Interviewer: What chemical problem does this site on AseR, a bacterial HTH-type transcriptional repressor, pose for a 68-residue minibinder?

The target sequence is: MDELLSLFKALSDETRLRIVKLLENGELCVCHLVAAVNMSQPKVSFHLKALKEAGLVKDRREGKWMHYRLNESDLFKRLLFLSIADRVTEEEMADDRRRLEAFMASRAEELPDVSAGCCAGA

The starting binder is: SSRRNAYLILYYFLIGDRERAERLARRVIEREGGYSEEETEKIIEAAYELAKGMDIEKVRRAIEALSQ

Co-folded model of the target and the binder:
């Protein structure tokens, strides 16, 4: 019971649902998430910490940057993420997707070396 | 991939093959561990309910994409 309650409490927030949706296709670094959700980095980091403490995301350090991915370690979490992905529409995410794409495009133009600054690619 | 088996379970529910869906779900849960029989039954029912709202062709395409 307590573990399930913790998961639902972590997901009872619009920003955290958006973050989960943004991660549906793979990991993103914190700078991508900041750009997409259009919030300050401390606010995004707070949400990511809440998701991580609930066991919903995993982090990975690459150089000086943190990357986040969905924790798909068990069937229940995978079904939960599929439910969120199905119910949070692309129309609702349109601005988030647009900001993410613009950020990635500007980084590609400014970074001939892939290792400069926040991760530019996949 | 691990996501693929979730979509397969949903697909089996959508085509009406509850036996295959349940058998696969139980095998996956047993391999991954951490759930009692009561919890396993609830997870299977949740998958059944989730499948009702999904488009079978969208699920099939997701399975194909994850098999590459």

Designer: The binder has to cover a leucine-rich helix while accommodating the charged side chains around it. The target's Leu75, Phe76, Leu79 and Leu82 offer a greasy surface, bordered by Glu72, Asp74, Arg78 and Asp86. All structures and outcomes here are computed predictions, untested by experiment.

Interviewer: Call the best design so far the incumbent. Will the target be bound less tightly after the binder replacement Ala25→Glu?

Designer: Yes, far less tightly, the prediction says. Ala25, in helix 2, just grazes target Leu75. The mutant has no reliable placement, but a larger, charged side chain probably sits badly beside that leucine.

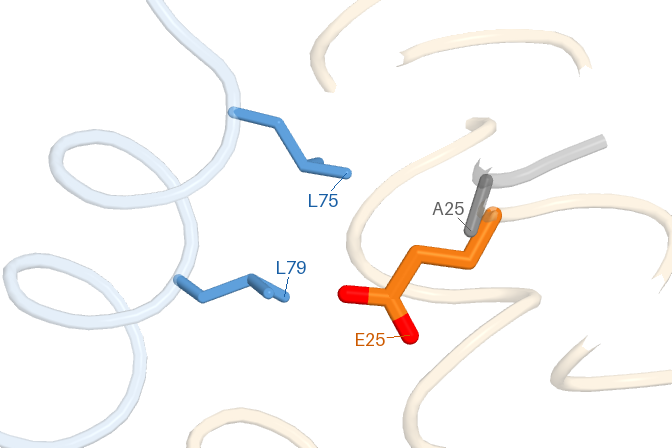
Ala25→Glu is shown with the old side chain gray, the new one orange, and target Leu75 and Leu79 blue. Dashes in these pictures mark polar contacts in a single prediction; some don't hold up in repeat predictions, and the text doesn't count them.

Interviewer: In what direction, if any, would Ile43→Phe with Leu50→Gln move binding?

Designer: Downward, as modelled. In helix 3, Ile43 rests on target Phe76, and Leu50 on target Leu79 and Ser83. The new contacts are uncertain; either the bulky ring or the polar amide could disturb that packing.

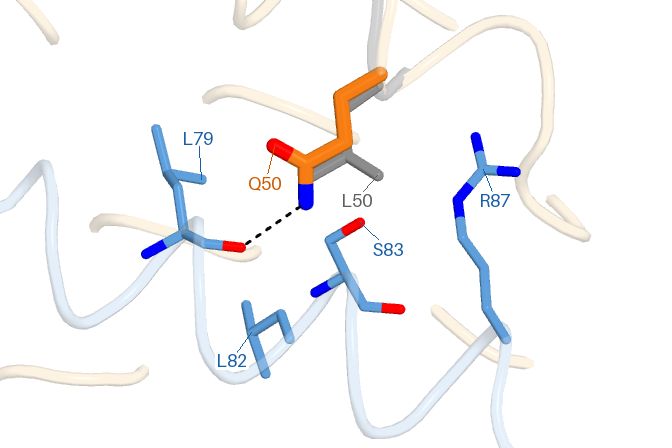
Leu50→Gln is shown with target Leu79, Leu82, Ser83 and Arg87.

Interviewer: Is Ser2→Trp with Ala25→Pro affinity-enhancing, affinity-reducing or neutral?

Designer: It is predicted to be strongly affinity-reducing. Ser2, in helix 1, makes a backbone hydrogen bond with target Arg78. No dependable complex emerges, but tryptophan may crowd that arginine, and proline may distort helix 2 near target Leu75.

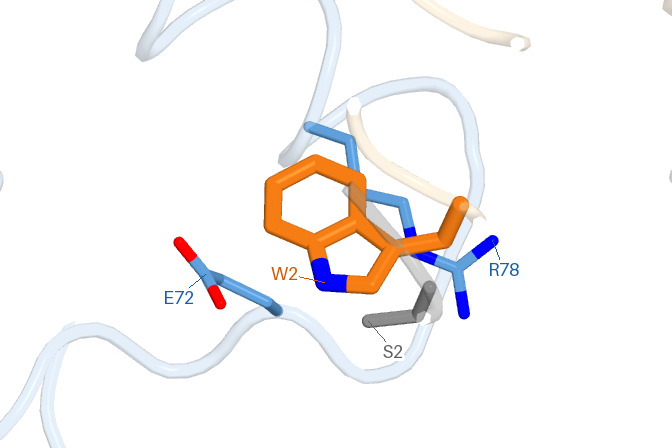
Ser2→Trp is shown with target Glu72 and Arg78.

Interviewer: Can Ile29→Leu with Ile63→Val out-bind the incumbent?

Designer: No, it is expected to fall short. Ile29, in helix 2, lies against target Leu75, while Ile63, in helix 4, has no steady target partner. The mutant's placement is unclear. Altered branching could spoil the fit, or valine could loosen the binder's fold.

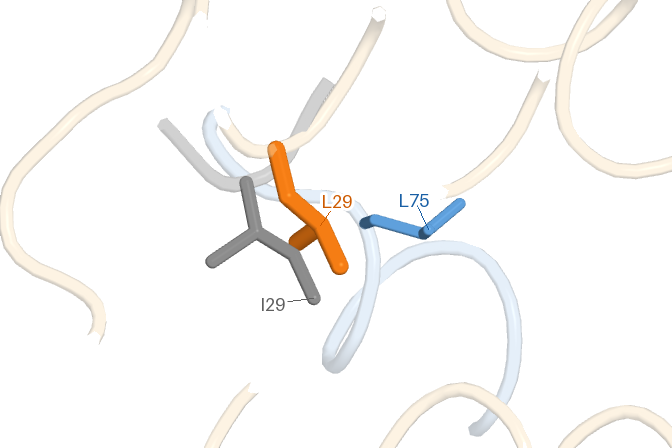
Ile29→Leu is shown with target Leu75.

Interviewer: Will binding be weaker after Ala6→Met and Tyr35→Asn?

Designer: Yes, much weaker in the prediction. Ala6, in helix 1, brushes target Leu75, Arg78, Leu79 and Leu82, and the binder's loop residue Tyr35 leans on and hydrogen-bonds to target Asp74. Without a trustworthy structure, I can only suggest that methionine is too large or asparagine too short.

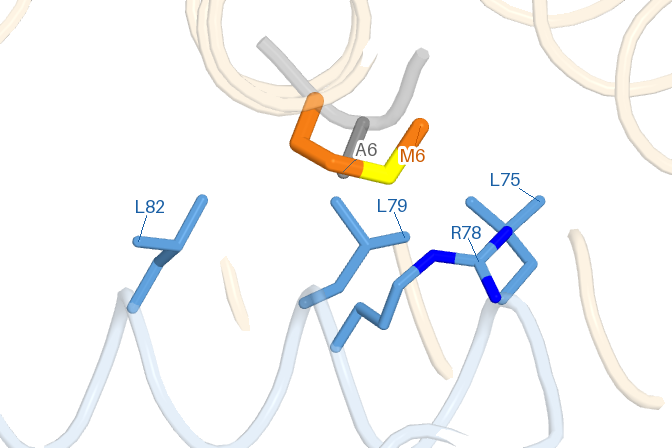
Ala6→Met is shown with target Leu75, Arg78, Leu79 and Leu82.

Interviewer: Which way, if any, would Glu32→Tyr move binding?

Designer: Steeply downward, as computed. Glu32, in helix 2, touches target Asp74, hydrogen-bonds to the backbone of target Leu75 and forms a salt bridge with target Arg78. Tyrosine's contacts are unresolved, but a neutral ring is unlikely to cover all of the carboxylate's jobs.

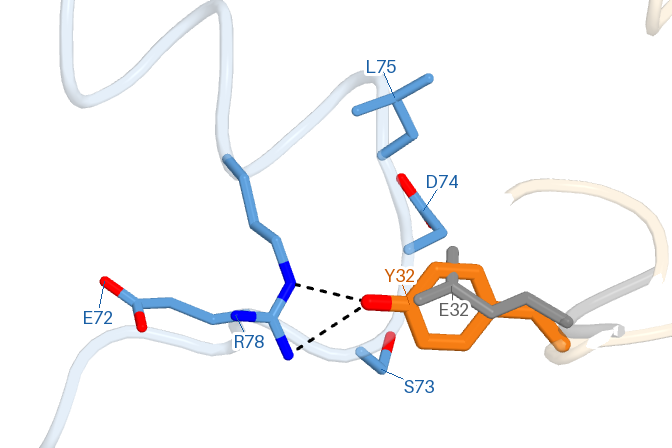
Glu32→Tyr is shown with target Asp74, Leu75 and Arg78.

Interviewer: How would you classify Arg3→Gln with Leu50→Pro?

Designer: As sharply reducing predicted affinity. Arg3, in helix 1, pairs with the target's Glu72, hydrogen-bonds to its Glu24 backbone and lies on its Leu82. The mutant finds no convincing position. Glutamine gives up the charge and proline may bend helix 3, so either could be responsible.

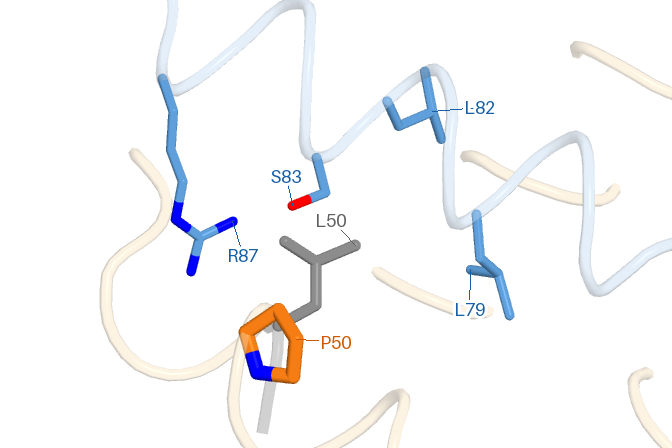
Leu50→Pro is overlaid on the incumbent's pose, with target Leu79 and Ser83.

Interviewer: Can Glu32→Met with Ile43→Tyr bind better than the incumbent?

Designer: No, its modelled binding falls short. The geometry is uncertain, but methionine cannot keep the salt bridge to target Arg78, and tyrosine may fit target Phe76 less well than isoleucine does.

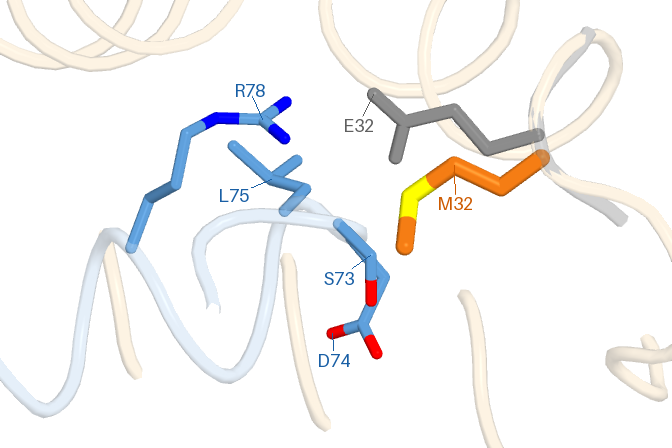
Glu32→Met is overlaid on the incumbent's pose, with target Asp74, Leu75 and Arg78.

Interviewer: Will the target be held less tightly after Glu32→Arg and Ala47→Gly?

Designer: Yes, less tightly, by prediction. Arg32 trades glutamate's contacts for a hydrogen bond to the backbone of target Ser73. In helix 3, Gly47 scarcely reaches target Leu79, which alanine rests against. Binder Ser2 loses its bond to target Arg78, and binder Arg3 its salt bridge. New contacts from binder Ile9 to target Leu79 and binder Asp55 to target Asp86 apparently don't compensate.

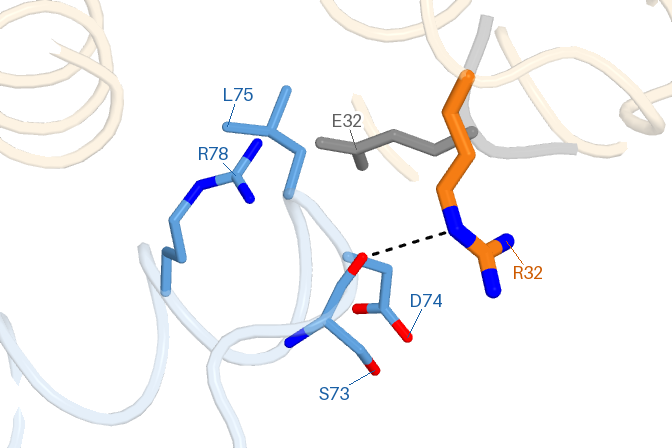
Glu32→Arg is shown with target Ser73, Asp74, Leu75 and Arg78.

Interviewer: Where, if anywhere, would Val28→Leu with Tyr35→His take binding?

Designer: Far downward, in the model. Val28, in helix 2, lightly touches target Leu75 and Arg78. No clear arrangement emerges; leucine may crowd that spot, or histidine may miss tyrosine's hydrogen bond to target Asp74.

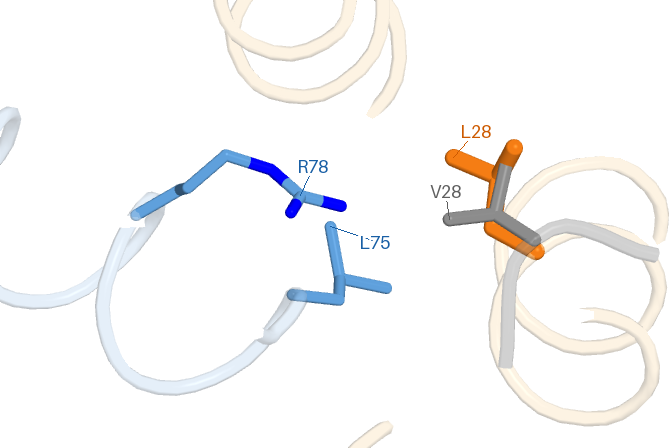
Val28→Leu is shown with target Leu75 and Arg78.

Interviewer: Classify Ala6→Val with Val28→Ser: enhancing, reducing or neutral?

Designer: Strongly reducing, for computed affinity. Both original residues skim target Leu75 and Arg78, and their replacements cannot be located reliably. Branched valine may be awkward in helix 1, while serine removes nonpolar surface.

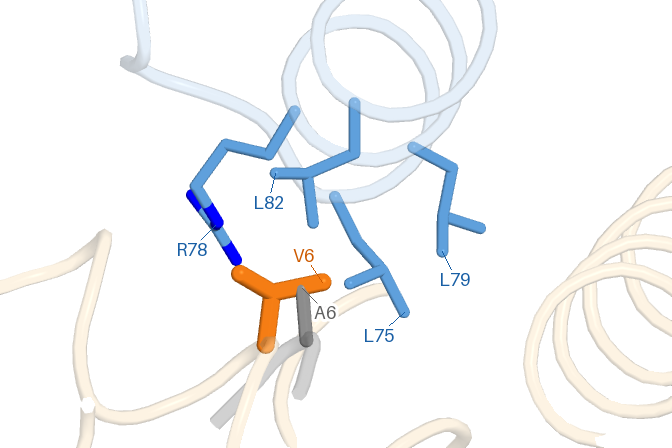
Ala6→Val is shown with target Leu75, Arg78, Leu79 and Leu82.

Interviewer: Can the Leu50→Ile mutant out-bind the incumbent?

Designer: Yes, it is predicted to, and it becomes the incumbent. Both side chains lie against target Leu79 and Ser83, so the contacts don't explain the gain.

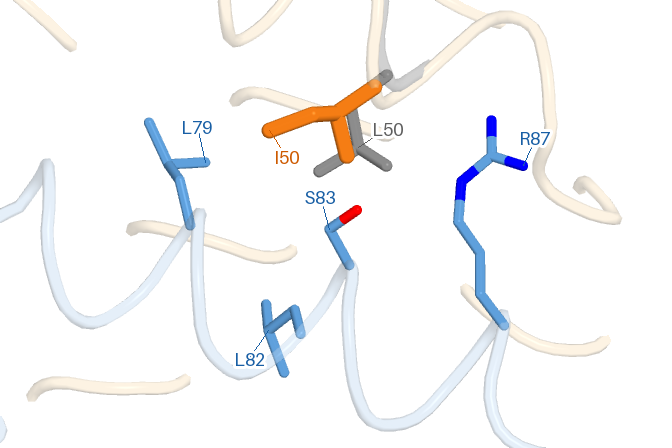
Leu50→Ile is shown with target Leu79, Leu82, Ser83 and Arg87.

Interviewer: Will the target be bound less tightly after Leu10→Tyr and Ala46→Val?

Designer: No, more tightly, as modelled, and both carry forward. In helix 1, Tyr10 keeps leucine's packing against target Leu79 and adds a hydrogen bond to its backbone. In helix 3, Val46 reaches target Phe76, whereas alanine has no steady contact. Binder Ala6 also settles against target Arg78, and binder Tyr35 against target Phe76, though binder Ile50 leaves target Leu79. The new bond and the added nonpolar cover may both help.

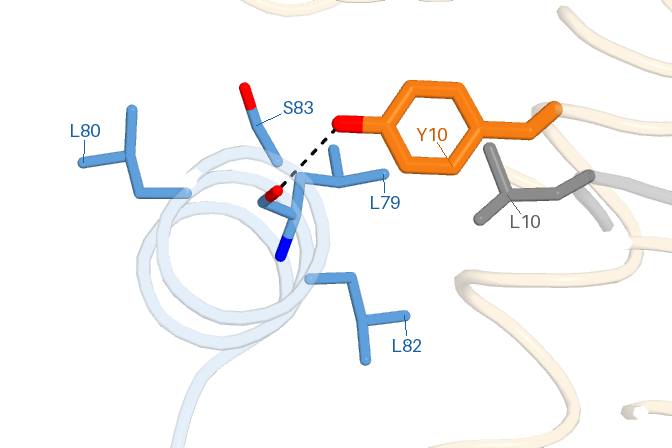
Leu10→Tyr is shown with target Leu79, Leu80, Leu82 and Ser83.

Interviewer: In what direction, if any, would Ala6→Pro with Gly53→Gln shift binding?

Designer: Sharply downward, by prediction. Pro6 adds target Leu75 and Leu82 to alanine's packing partners, but binder Ser2 lets go of target Arg78, and binder Arg3 loses its bond to target Glu24. Proline may disturb the start of helix 1. The loop replacement Gln53, which grazes target Arg87 instead of Asp86, could also contribute.

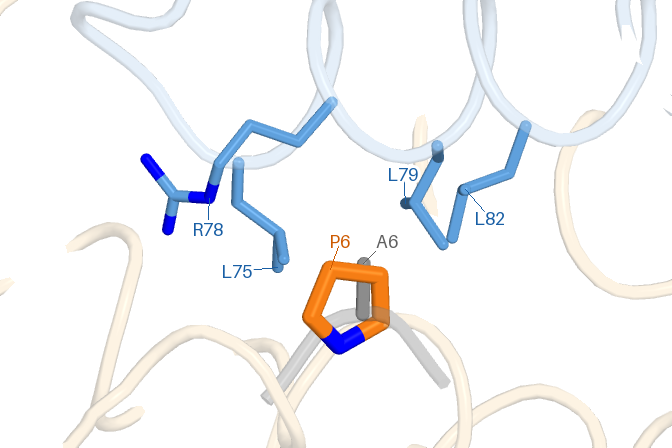
Ala6→Pro is shown with target Leu75, Arg78, Leu79 and Leu82.

Interviewer: Does Ile9→Ser enhance affinity, reduce it or leave it alone?

Designer: It greatly reduces expected affinity. Ile9, in helix 1, covers target Leu75, and with serine the binder has no well-defined placement. A small polar side chain presumably cannot bury that leucine.

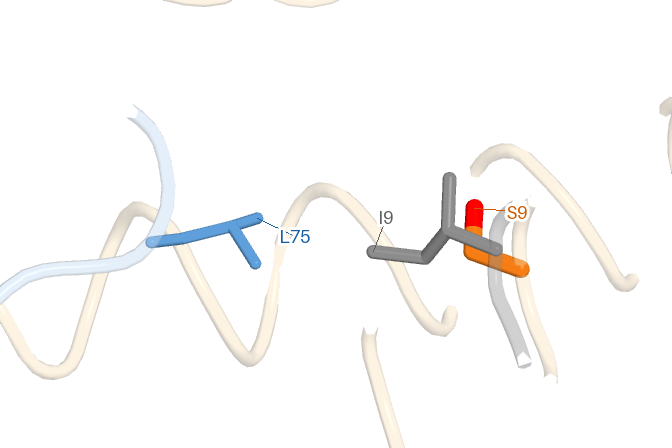
Ile9→Ser is overlaid on the incumbent's pose, with target Leu75.

Interviewer: Can Tyr10→His bind more tightly than the incumbent?

Designer: No, it falls far short in the prediction. The new arrangement is doubtful. Histidine is shorter than tyrosine and more polar than leucine, so it may supply neither the backbone bond nor the greasy contact at target Leu79.

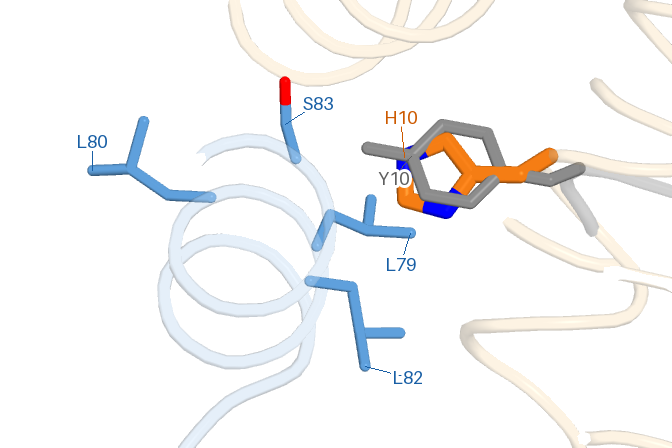
Tyr10→His is shown with target Leu79, Leu80, Leu82 and Ser83.

Interviewer: Will binding be looser after Lys42→Glu and Ile50→Leu?

Designer: No, tighter, as computed, and both are kept. In helix 3, Lys42 has no lasting target contact, whereas Glu42 rests against target Met1 and Leu4. The restored Leu50 stays on target Ser83 and adds a backbone hydrogen bond with target Arg87. In the binder's loop, Lys52 gains a backbone bond with that arginine, and Met54 meets target Ser83. This wider footprint may outweigh binder Glu39 approaching the like-charged target Glu3. Since isoleucine wins the earlier single comparison, leucine cannot simply take the credit.

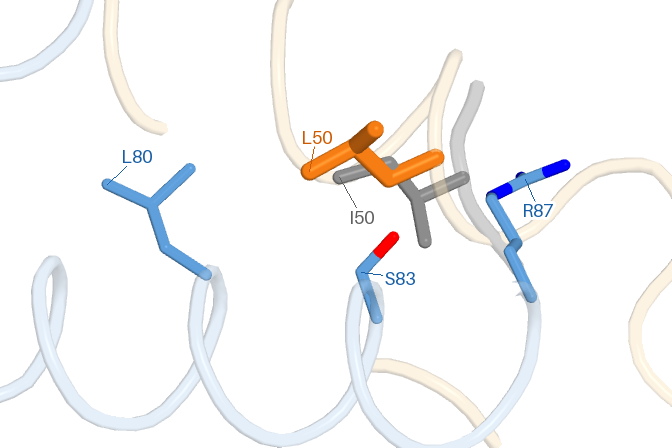
Ile50→Leu is shown with target Leu80, Ser83 and Arg87.

Interviewer: Which way, if any, would Lys58→Ile move binding?

Designer: Downward, in the model, so the incumbent stays. Lys58, in helix 4, forms a salt bridge with target Asp86, which isoleucine hardly reaches. Binder Ala47 also loses target Leu79, and binder Lys52 its bond with target Arg87, suggesting that the charge pair steadies this edge.

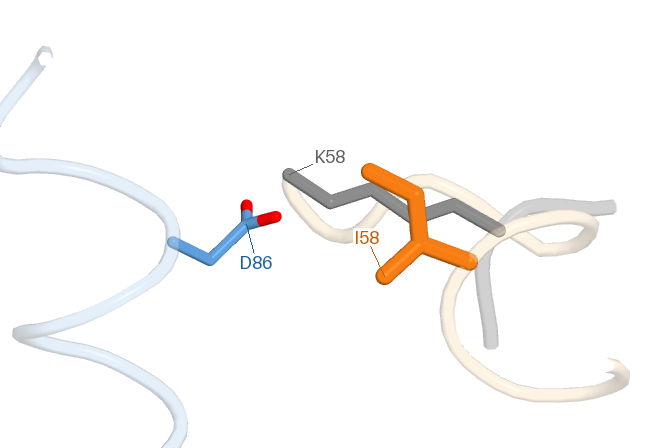
Lys58→Ile is shown with target Asp86.

Interviewer: Which design comes out best overall?

Designer: The one carrying Leu10→Tyr, Lys42→Glu and Ala46→Val, with position 50 back at leucine. It is predicted to bind far better than the start.

Its sequence is: SSRRNAYLIYYYFLIGDRERAERLARRVIEREGGYSEEETEEIIEVAYELAKGMDIEKVRRAIEALSQ

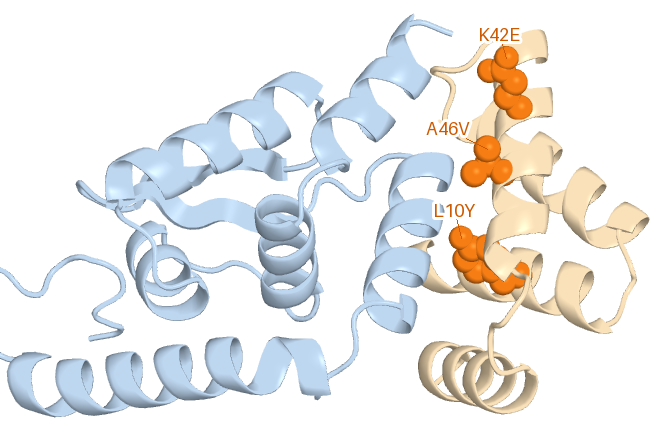
The final complex shows the target in pale blue and the binder in pale orange, with side chains that differ from the start as orange spheres.

Interviewer: So what does this target want from a binder?

Designer: The predictions favor a closely fitted nonpolar centre. Binder Ile9, Val28 and Ile29 cover target Leu75; binder Ile43 and Val46 cover target Phe76; and binder Ala47 and Tyr10 meet target Leu79, with the tyrosine also bonding to its backbone. Position 50 suits leucine or isoleucine.

Around that centre, they favor matched polar partners: binder Glu32 with target Arg78, binder Arg3 with target Glu72, binder Lys58 with target Asp86, and binder Tyr35 with target Asp74. Contact between helix 3 and the target's N-terminus may help too.

The clearest things to avoid, each seen in a single replacement, are glutamate at binder position 25, serine at 9, histidine at 10, tyrosine at 32 and isoleucine at 58. Less certainly, because they come paired with other changes, the predictions disfavor prolines in the helices, aromatic rings at 43 and side chains larger than alanine at 6.